Tuning a minibinder against a TOBE domain-containing protein

How does a small helical protein grip a surface of strands and loops, where charged side chains, exposed backbone and nonpolar patches lie side by side? Covering the nonpolar parts pays only if the polar groups buried with them find partners. That is the problem posed here by a TOBE domain-containing protein from Phycisphaerales. All the structures and binding effects below are computed, and none has been measured.

The target sequence, possibly one domain of the full protein: MFLKRIDQGKTMSNTTTASPLAKGTLVQQSEGKIVLGLPGSEYQLHLLTDAALTPSVTGKITGTITAEAQRVDKTQNGTGGRFIEPVYGRPRRIQGRITATDTAANTITVFAACPVVCSFATDQSASDFEVGQTVTFDVKPGAKFAQA

The starting binder, 76 residues long: MTDRERVEELFRIVKEAGDQQVYQDVVFDLITPEQEKIMIEEMKEYFREEKGYTEEEIKHLEKSGLGIDSKPPSQQ

The predicted pose of the binder on its target:
Amino acid sequence: MFLKRIDQGKTMSNTTTASPLAKGTLVQQSEGKIVLGLPGSEYQLHLLTDAALTPSVTGKITGTITAEAQRVDKTQNGTGGRFIEPVYGRPRRIQGRITATDTAANTITVFAACPVVCSFATDQSASDFEVGQTVTFDVKPGAKFAQA
Amino acid sequence: MTDRERVEELFRIVKEAGDQQVYQDVVFDLITPEQEKIMIEEMKEYFREEKGYTEEEIKHLEKSGLGIDSKPPSQQ
């Protein structure tokens, strides 16, 4: 069975298109903070929360990760891949592909190890970027998870 | 079907898709935690055998997060 057409015909709406929400396992929950494990990886992201979360009986949880980006730089495709640094801890640096821009909210959504909705700490704006661009940037403390 | 057989079938699909979100959906929706451990080893073997990454590069990718389309810093 081939999935070649999925790669070639990328669509934003079909069964093979990934959800724009972050999916993970709630590894730990404490007051105002969680540790979110990302599927098929060793990532354990430390994220802030505003409310107690309700994972499934197996610990699965889905939601939106927001972060405040420092200066966002466009990078060449294929350079260094995609990632969130560090693998264990609060996100400090993200490199990934822009999957959405929202000029009304002034955010870009970047897919790295998971989708992250990023606002700007600088004077950059969502209109400076386009879907499909690869970007790299540091993030400020305070990346947050909101359950969907 | 054994855990290994199921993982091998699903990893073939993931590899053919070449898409990290497909990989994450498979792991999140379709496999158990024990099967996930096997899937991670399949990913490392894919890097070794098909991408030709060295053990040092694979170790680096573990630290920076594994993904079906990951590349080591030596590509800089």
């Amino acid at each position: 069975m081939f999935l070649k057409r999925i790669d070639q015909g990328k669509t934003m709406s079909n069964t093979t298109t990934a959800s724009p929400l972050a999916k993970g396992t709630l590894v730990q929950q404490s007051e105002g903070k969680i540790v979110l494990g990302l599927p098929g990886s060793e990532y354990q992201l430390h994220l802030l929360t505003d409310a107690a979360l309700t994972p499934s009986v197996t610990g699965k949880i889905t939601g939106t990760i927001t972060a405040e980006a420092q200066r966002v730089d466009k990078t060449q495709n294929g350079t260094g891949g995609r990632f969130i640094e560090p693998v264990y801890g609060r996100p400090r640096r993200i490199q990934g592909r822009i999957t959405a821009t929202d000029t009304a909210a002034n955010t870009i959504t970047v897919f790295a190890a998971c989708p992250v909705v990023c606002s700007f700490a600088t004077d950059q704006s969502a209109s400076d970027f386009e879907v499909g661009q690869t970007v790299t940037f540091d993030v400020k403390p305070g990346a947050k998870f909101a359950q969907a | 079907m054994t855990d290994r057989e199921r993982v091998e079938e699903l990893f073939r699909i993931v590899k053919e898709a070449g898409d990290q979100q497909v990989y994450q959906d498979v792991v999140f929706d379709l496999i158990t935690p024990e099967q996930e451990k096997i899937m991670i080893e399949e990913m490392k073997e894919y890097f070794r055998e098909e991408k030709g990454y060295t053990e040092e590069e694979i170790k680096h990718l573990e630290k920076s997060g594994l993904g079906i389309d990951s590349k080591p810093p030596s590509q800089q």

Each variant is made from the working design, meaning the best one so far, and compared with it. Mutations are always in the binder, and they carry forward only when the variant becomes the working design.

We begin with F28->V in helix 2. F28 rests against target K23, G24, P39 and K60, and its backbone hydrogen-bonds to K60. Does this variant gain or lose affinity?

Prediction: It loses affinity. No reliable bound arrangement emerges. Valine probably cannot cover the surface that the broad, flat ring spans, so F28 stays.

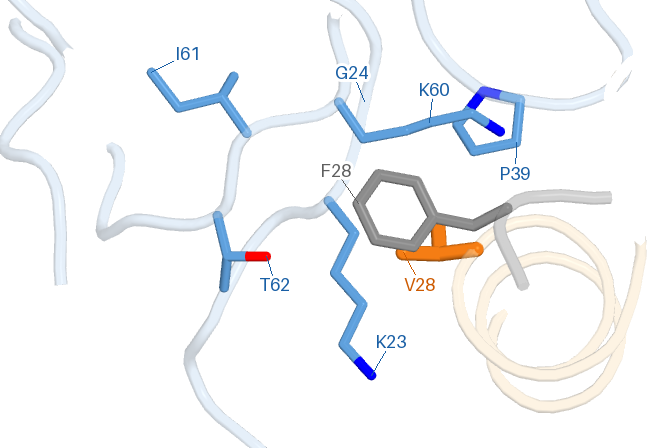
F28->V beside target K23, G24, P39 and K60, with the old side chain in gray, the new one in orange and target residues in blue. Dashes in these pictures mark polar contacts in a single prediction; the text goes by what most predictions agree on, which may be fewer bonds.

K63->D reverses a charge in helix 4, where K63 only grazes target V87. Would you tag this variant better, worse or a tie?

Prediction: A tie. The binder shifts, and aspartate also just grazes V87. Such a marginal contact seems to offer little to gain or lose, and K63 is kept.

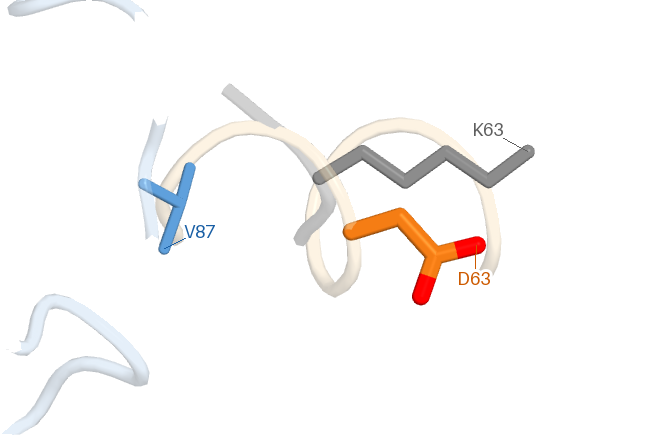
K63->D with target V87.

D29->T replaces a helix 2 aspartate that forms a salt bridge with target K23. Does it reduce binding?

Prediction: No, binding holds. T29 has no lasting target contact, while the binder moves and its K63 settles against target V87. The bridge may be dispensable because binder D25 also pairs with K23. The working design is unchanged.

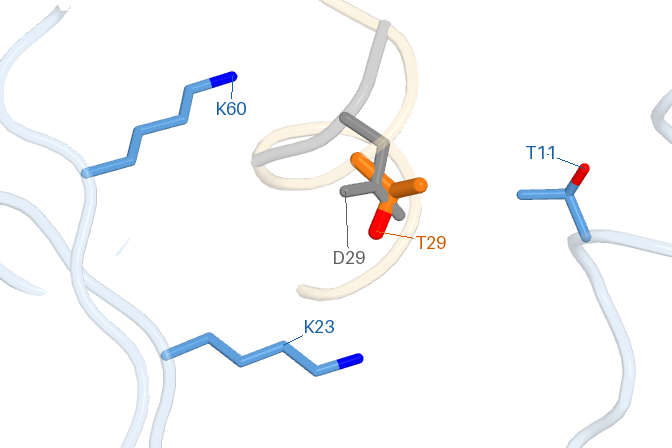
D29->T with target T11, K23 and K60.

V22->M and E36->F come together. V22, in helix 2, has no regular target contact. E36, in helix 3, lies against target G40 and hydrogen-bonds to its backbone. Is this a stronger or weaker binder?

Prediction: Much weaker. The complex cannot be placed with confidence, and both mutations are dropped. A phenylalanine side chain cannot make that hydrogen bond, but methionine might also disturb the binder's own packing, so the cause stays open.

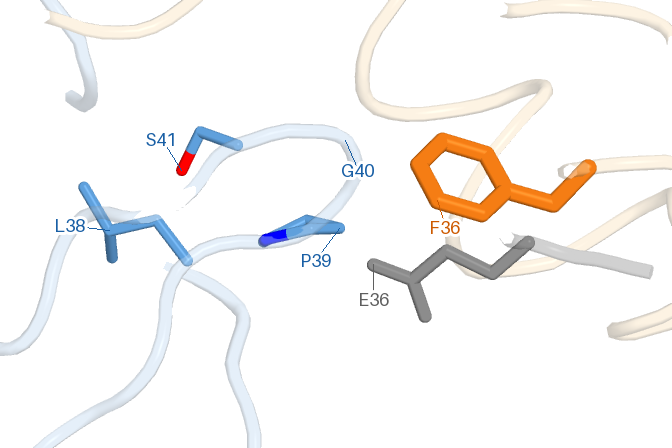
E36->F near target P39, G40 and S41.

Q24->R alters a helix 2 residue that touches target P39 and hydrogen-bonds to the backbone of target A113. Does it strengthen the binder's hold?

Prediction: Yes, it strengthens binding. In a shifted pose, R24 still touches P39 and now hydrogen-bonds to the backbones of both P39 and A113. Binder Q21 also gains a bond to the backbone of target S19. Arginine's length and multiple donor groups probably suit this gap between loops. R24 joins the working design.

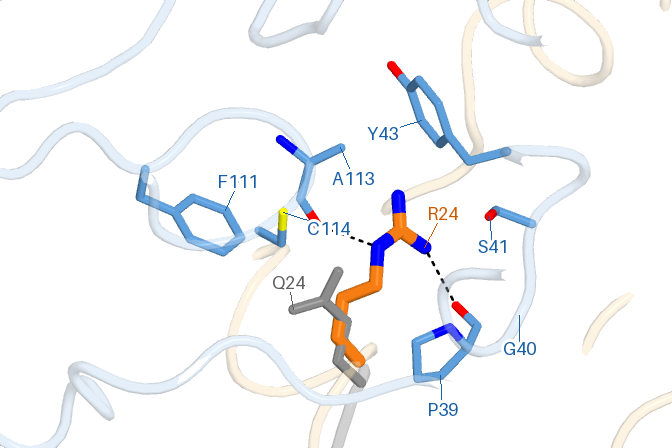
Q24->R among target P39, G40, F111 and A113.

K63->R keeps the positive charge on a residue that now brushes target E42 and V87. Is it likely to compromise the hold?

Prediction: Unlikely; the hold probably stays the same. Arginine skims the same residues and forms no salt bridge with E42. Nearby opposite charges need not pair, and K63 remains.

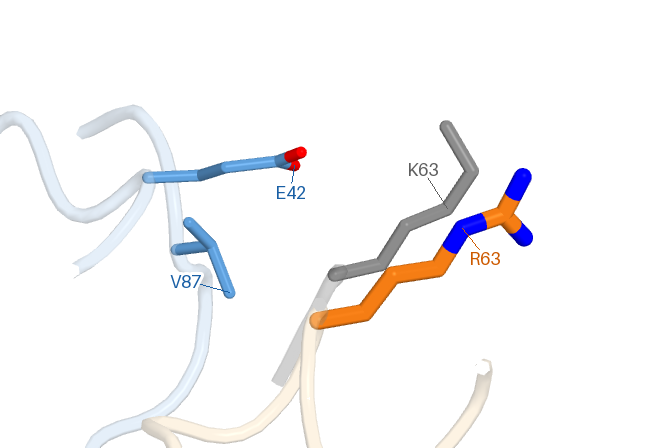
K63->R with target E42 and V87.

I31->L changes a residue in the loop after helix 2 that makes no consistent target contact. Does affinity rise or fall?

Prediction: It rises. L31 makes only glancing contact with target K60, too little to explain the gain. Leucine may suit the binder's own loop better. It enters the working design.

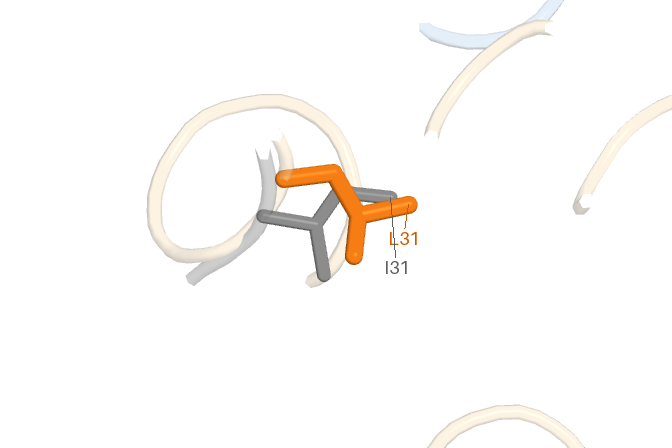
I31->L, with no target residue near enough to be drawn.

Q21->Y and R24->E both fall in helix 2. Q21 leans on target F111, while R24 touches target P39 and bonds to the P39 and A113 backbones. Better, worse or a tie?

Prediction: Far worse. No dependable pose is found, and the pair is discarded. Glutamate cannot donate hydrogen bonds to backbone carbonyls as arginine can, and tyrosine may crowd F111. Either could be responsible.

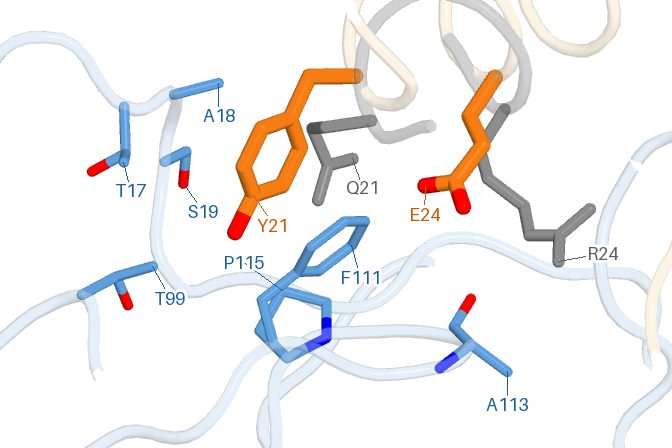
Q21->Y and R24->E near target S19, F111, A113 and P115.

F28->M puts a flexible nonpolar chain in place of the ring that lies on target K23, G24, P39 and K60. Does this reduce binding?

Prediction: Yes, sharply. The binding pose becomes uncertain. Since valine also does worse here, nonpolar character alone seems insufficient, and the ring's flat, rigid shape probably matters. F28 is retained.

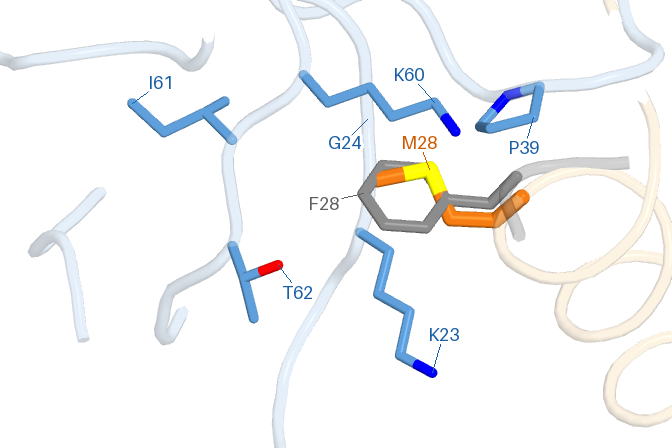
F28->M against target K23, G24, P39 and K60.

R24->V with E36->M makes two polar positions nonpolar. R24 bonds to the backbones of target P39 and A113, and E36 to that of target G40. Is the variant stronger or weaker?

Prediction: Far weaker. There is no trustworthy pose to inspect. Neither new side chain can reproduce the old hydrogen bonds, a plausible cause, though their effects cannot be separated. Neither is kept.

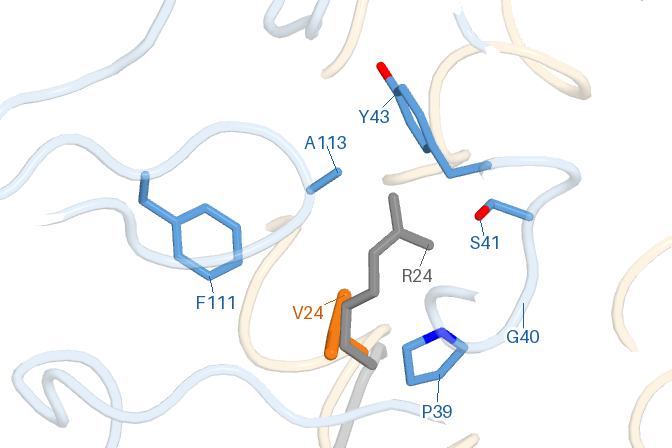
R24->V near target P39, Y43, F111 and A113.

K63->E and S64->T change neighbors in helix 4. K63 lightly touches target V87, and S64 has a hydrogen bond, involving backbone, with target Y43. Do they strengthen the hold?

Prediction: Yes, binding strengthens. The binder repositions, and E63 forms a backbone-to-backbone hydrogen bond with target E42, despite the closeness of their negative charges. T64 packs against Y43 in place of the earlier bond. Threonine's extra methyl group may improve the fit, but neither mutation is tested alone. Both pass into the working design.

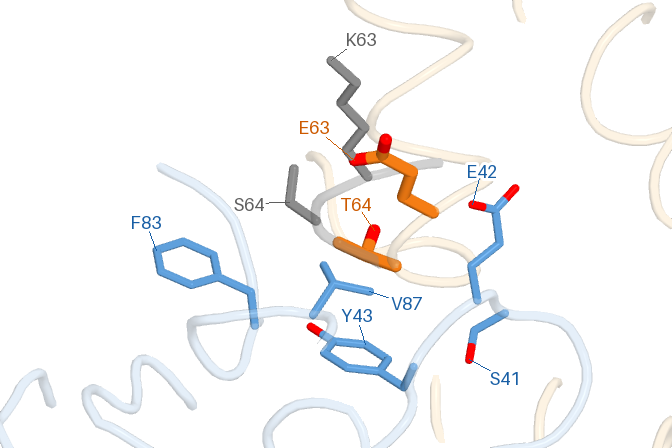
S64->T and K63->E with target E42, Y43, F83 and V87, the old binder overlaid on the new pose.

Q20->Y enlarges a helix 2 residue that sits on target F111 and hydrogen-bonds to the backbone of target A113. Would this compromise the hold?

Prediction: Yes, probably severely. Y20 touches F111, A112 and A113, but the hydrogen bond is gone and the binder moves. Wider contact apparently cannot make up for a lost polar partner and a displaced pose. Q20 stays.

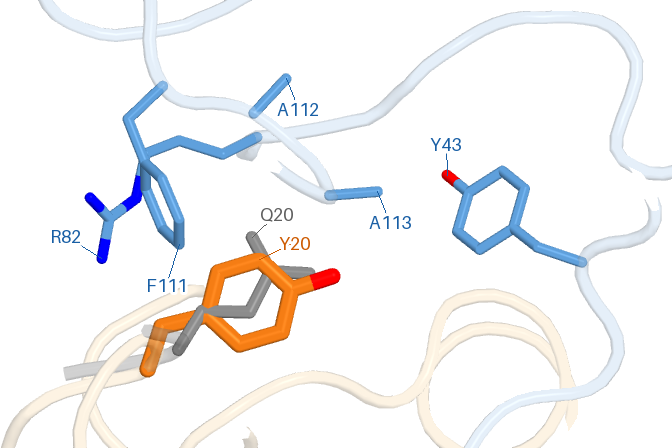
Q20->Y beside target F111, A112 and A113.

Q21->R and D29->N both make helix 2 more positive. Q21 contacts target F111 and bonds to the backbone of target S19, and D29 pairs with target K23. Is affinity gained or lost?

Prediction: A great deal is lost. No convincing pose results, and the pair is dropped. Threonine was tolerated at 29, which casts some suspicion on R21, perhaps repelled by target R82. Asparagine could behave differently, however, so this is only an inference.

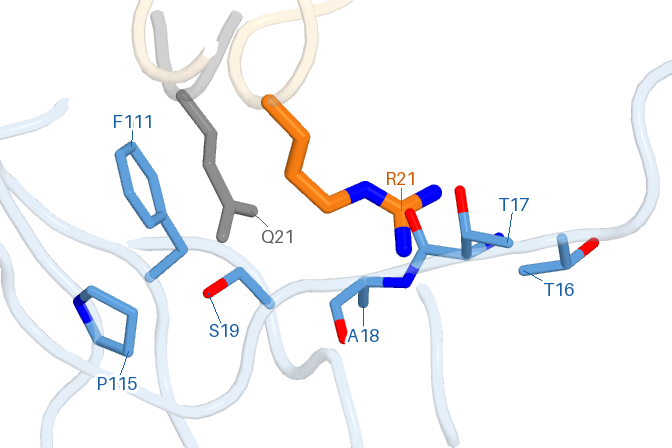
Q21->R near target S19, F111 and P115, the variant overlaid on the earlier design's pose.

Q21->E gives a negative charge to the same residue, which touches target F111 and bonds to the target S19 backbone. Which tag fits: better, worse or tie?

Prediction: Better. E21 gives up the S19 bond, stays on F111 and forms a salt bridge with target R82. As the pose adjusts, binder Q20 packs against target A113. Binder R24 trades its P39 and A113 hydrogen bonds for one to the backbone of target L21, and comes close to the like charge of target K23. The new salt bridge probably helps outweigh those losses. E21 joins the working design.

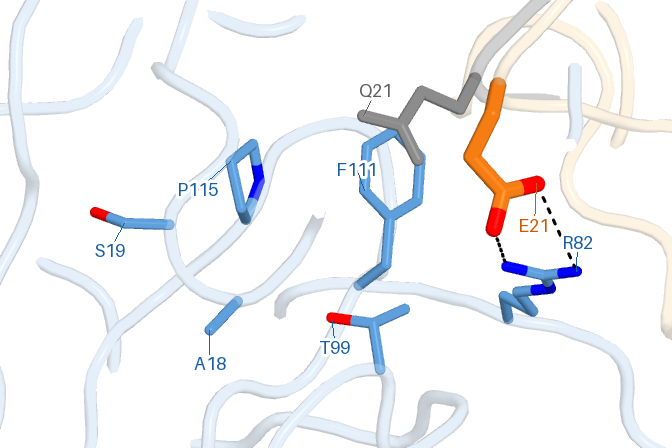
Q21->E with target S19, R82 and F111.

I40->N comes with S70->Q. I40, in helix 3, rests on target G40, and S70, in the loop after helix 4, skims target R82 and R97. Do they reduce binding?

Prediction: Yes, greatly. N40 hardly reaches G40, while Q70 hydrogen-bonds to R82. In the altered pose, binder D69 pairs with R82, binder L66 bonds backbone to backbone with G40, and binder E63 packs on target E42. However, binder Y23 loses its hold on G40, and binder Q20 no longer packs on target A113. The new contacts seem a poor trade for the old, though neither mutation can be singled out. Both are dropped.

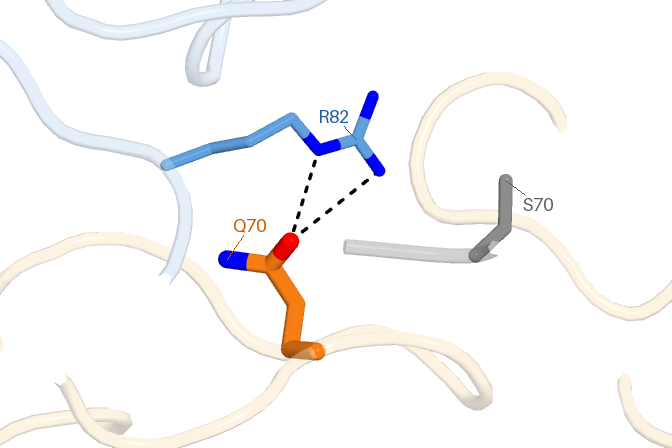
S70->Q with target R82, the old binder overlaid on the new pose.

E36->N shortens and neutralizes the helix 3 side chain that lies on target G40 and bonds to its backbone. Is this binder stronger or weaker?

Prediction: Weaker. N36 loses the bond and scarcely touches G40, although binder D69 gains a salt bridge with target R82. Asparagine is probably too short to do glutamate's job, so E36 stays.

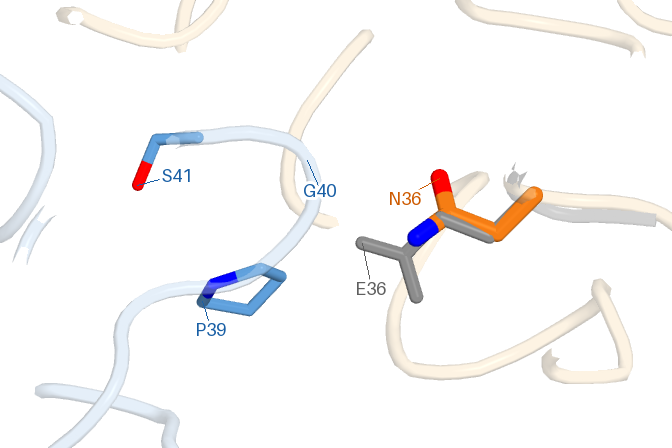
E36->N beside target P39, G40 and S41.

The best design overall carries Q21->E, Q24->R, I31->L, K63->E and S64->T. It is predicted to bind far better than the starting design, with a confidently modelled interface.

Its sequence: MTDRERVEELFRIVKEAGDQEVYRDVVFDLLTPEQEKIMIEEMKEYFREEKGYTEEEIKHLEETGLGIDSKPPSQQ

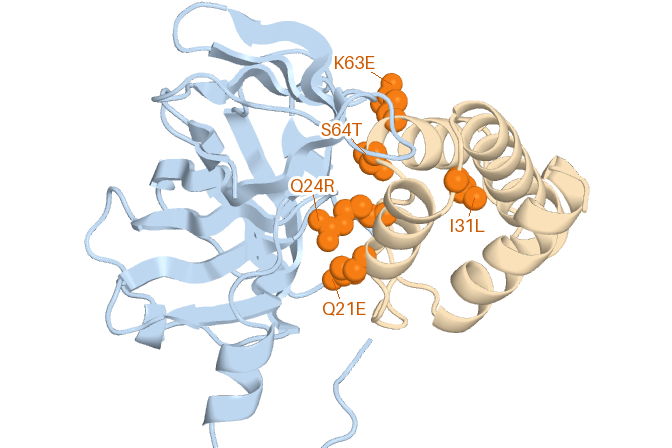
The whole final complex, with the target in pale blue, the binder in pale orange and the side chains that differ from the start as orange spheres.

What does this target want from a binder? The predictions favor an interface built around helix 2. Position 28 calls for a flat aromatic ring over target K23, G24, P39 and K60. Position 20 suits a glutamine that bonds to the target A113 backbone, and 21 a glutamate that lies on target F111 and pairs with target R82. At 24, arginine supplies a long chain able to hydrogen-bond to target backbone.

The models also favor keeping target G40 enclosed by binder Y23, V27, E36 and I40, with glutamate's reach at 36. Farther along, E63 and T64 together suit the region around target E42 and Y43, and leucine is preferred at 31 for reasons the contacts leave unclear. Position 63 tolerates either charge, and the salt bridge from 29 appears optional.

The predictions argue against valine or methionine at 28, tyrosine at 20 and asparagine at 36. More tentatively, since these changes come only in pairs, avoid tyrosine or arginine at 21, glutamate or valine at 24, nonpolar residues at 36 and asparagine at 40.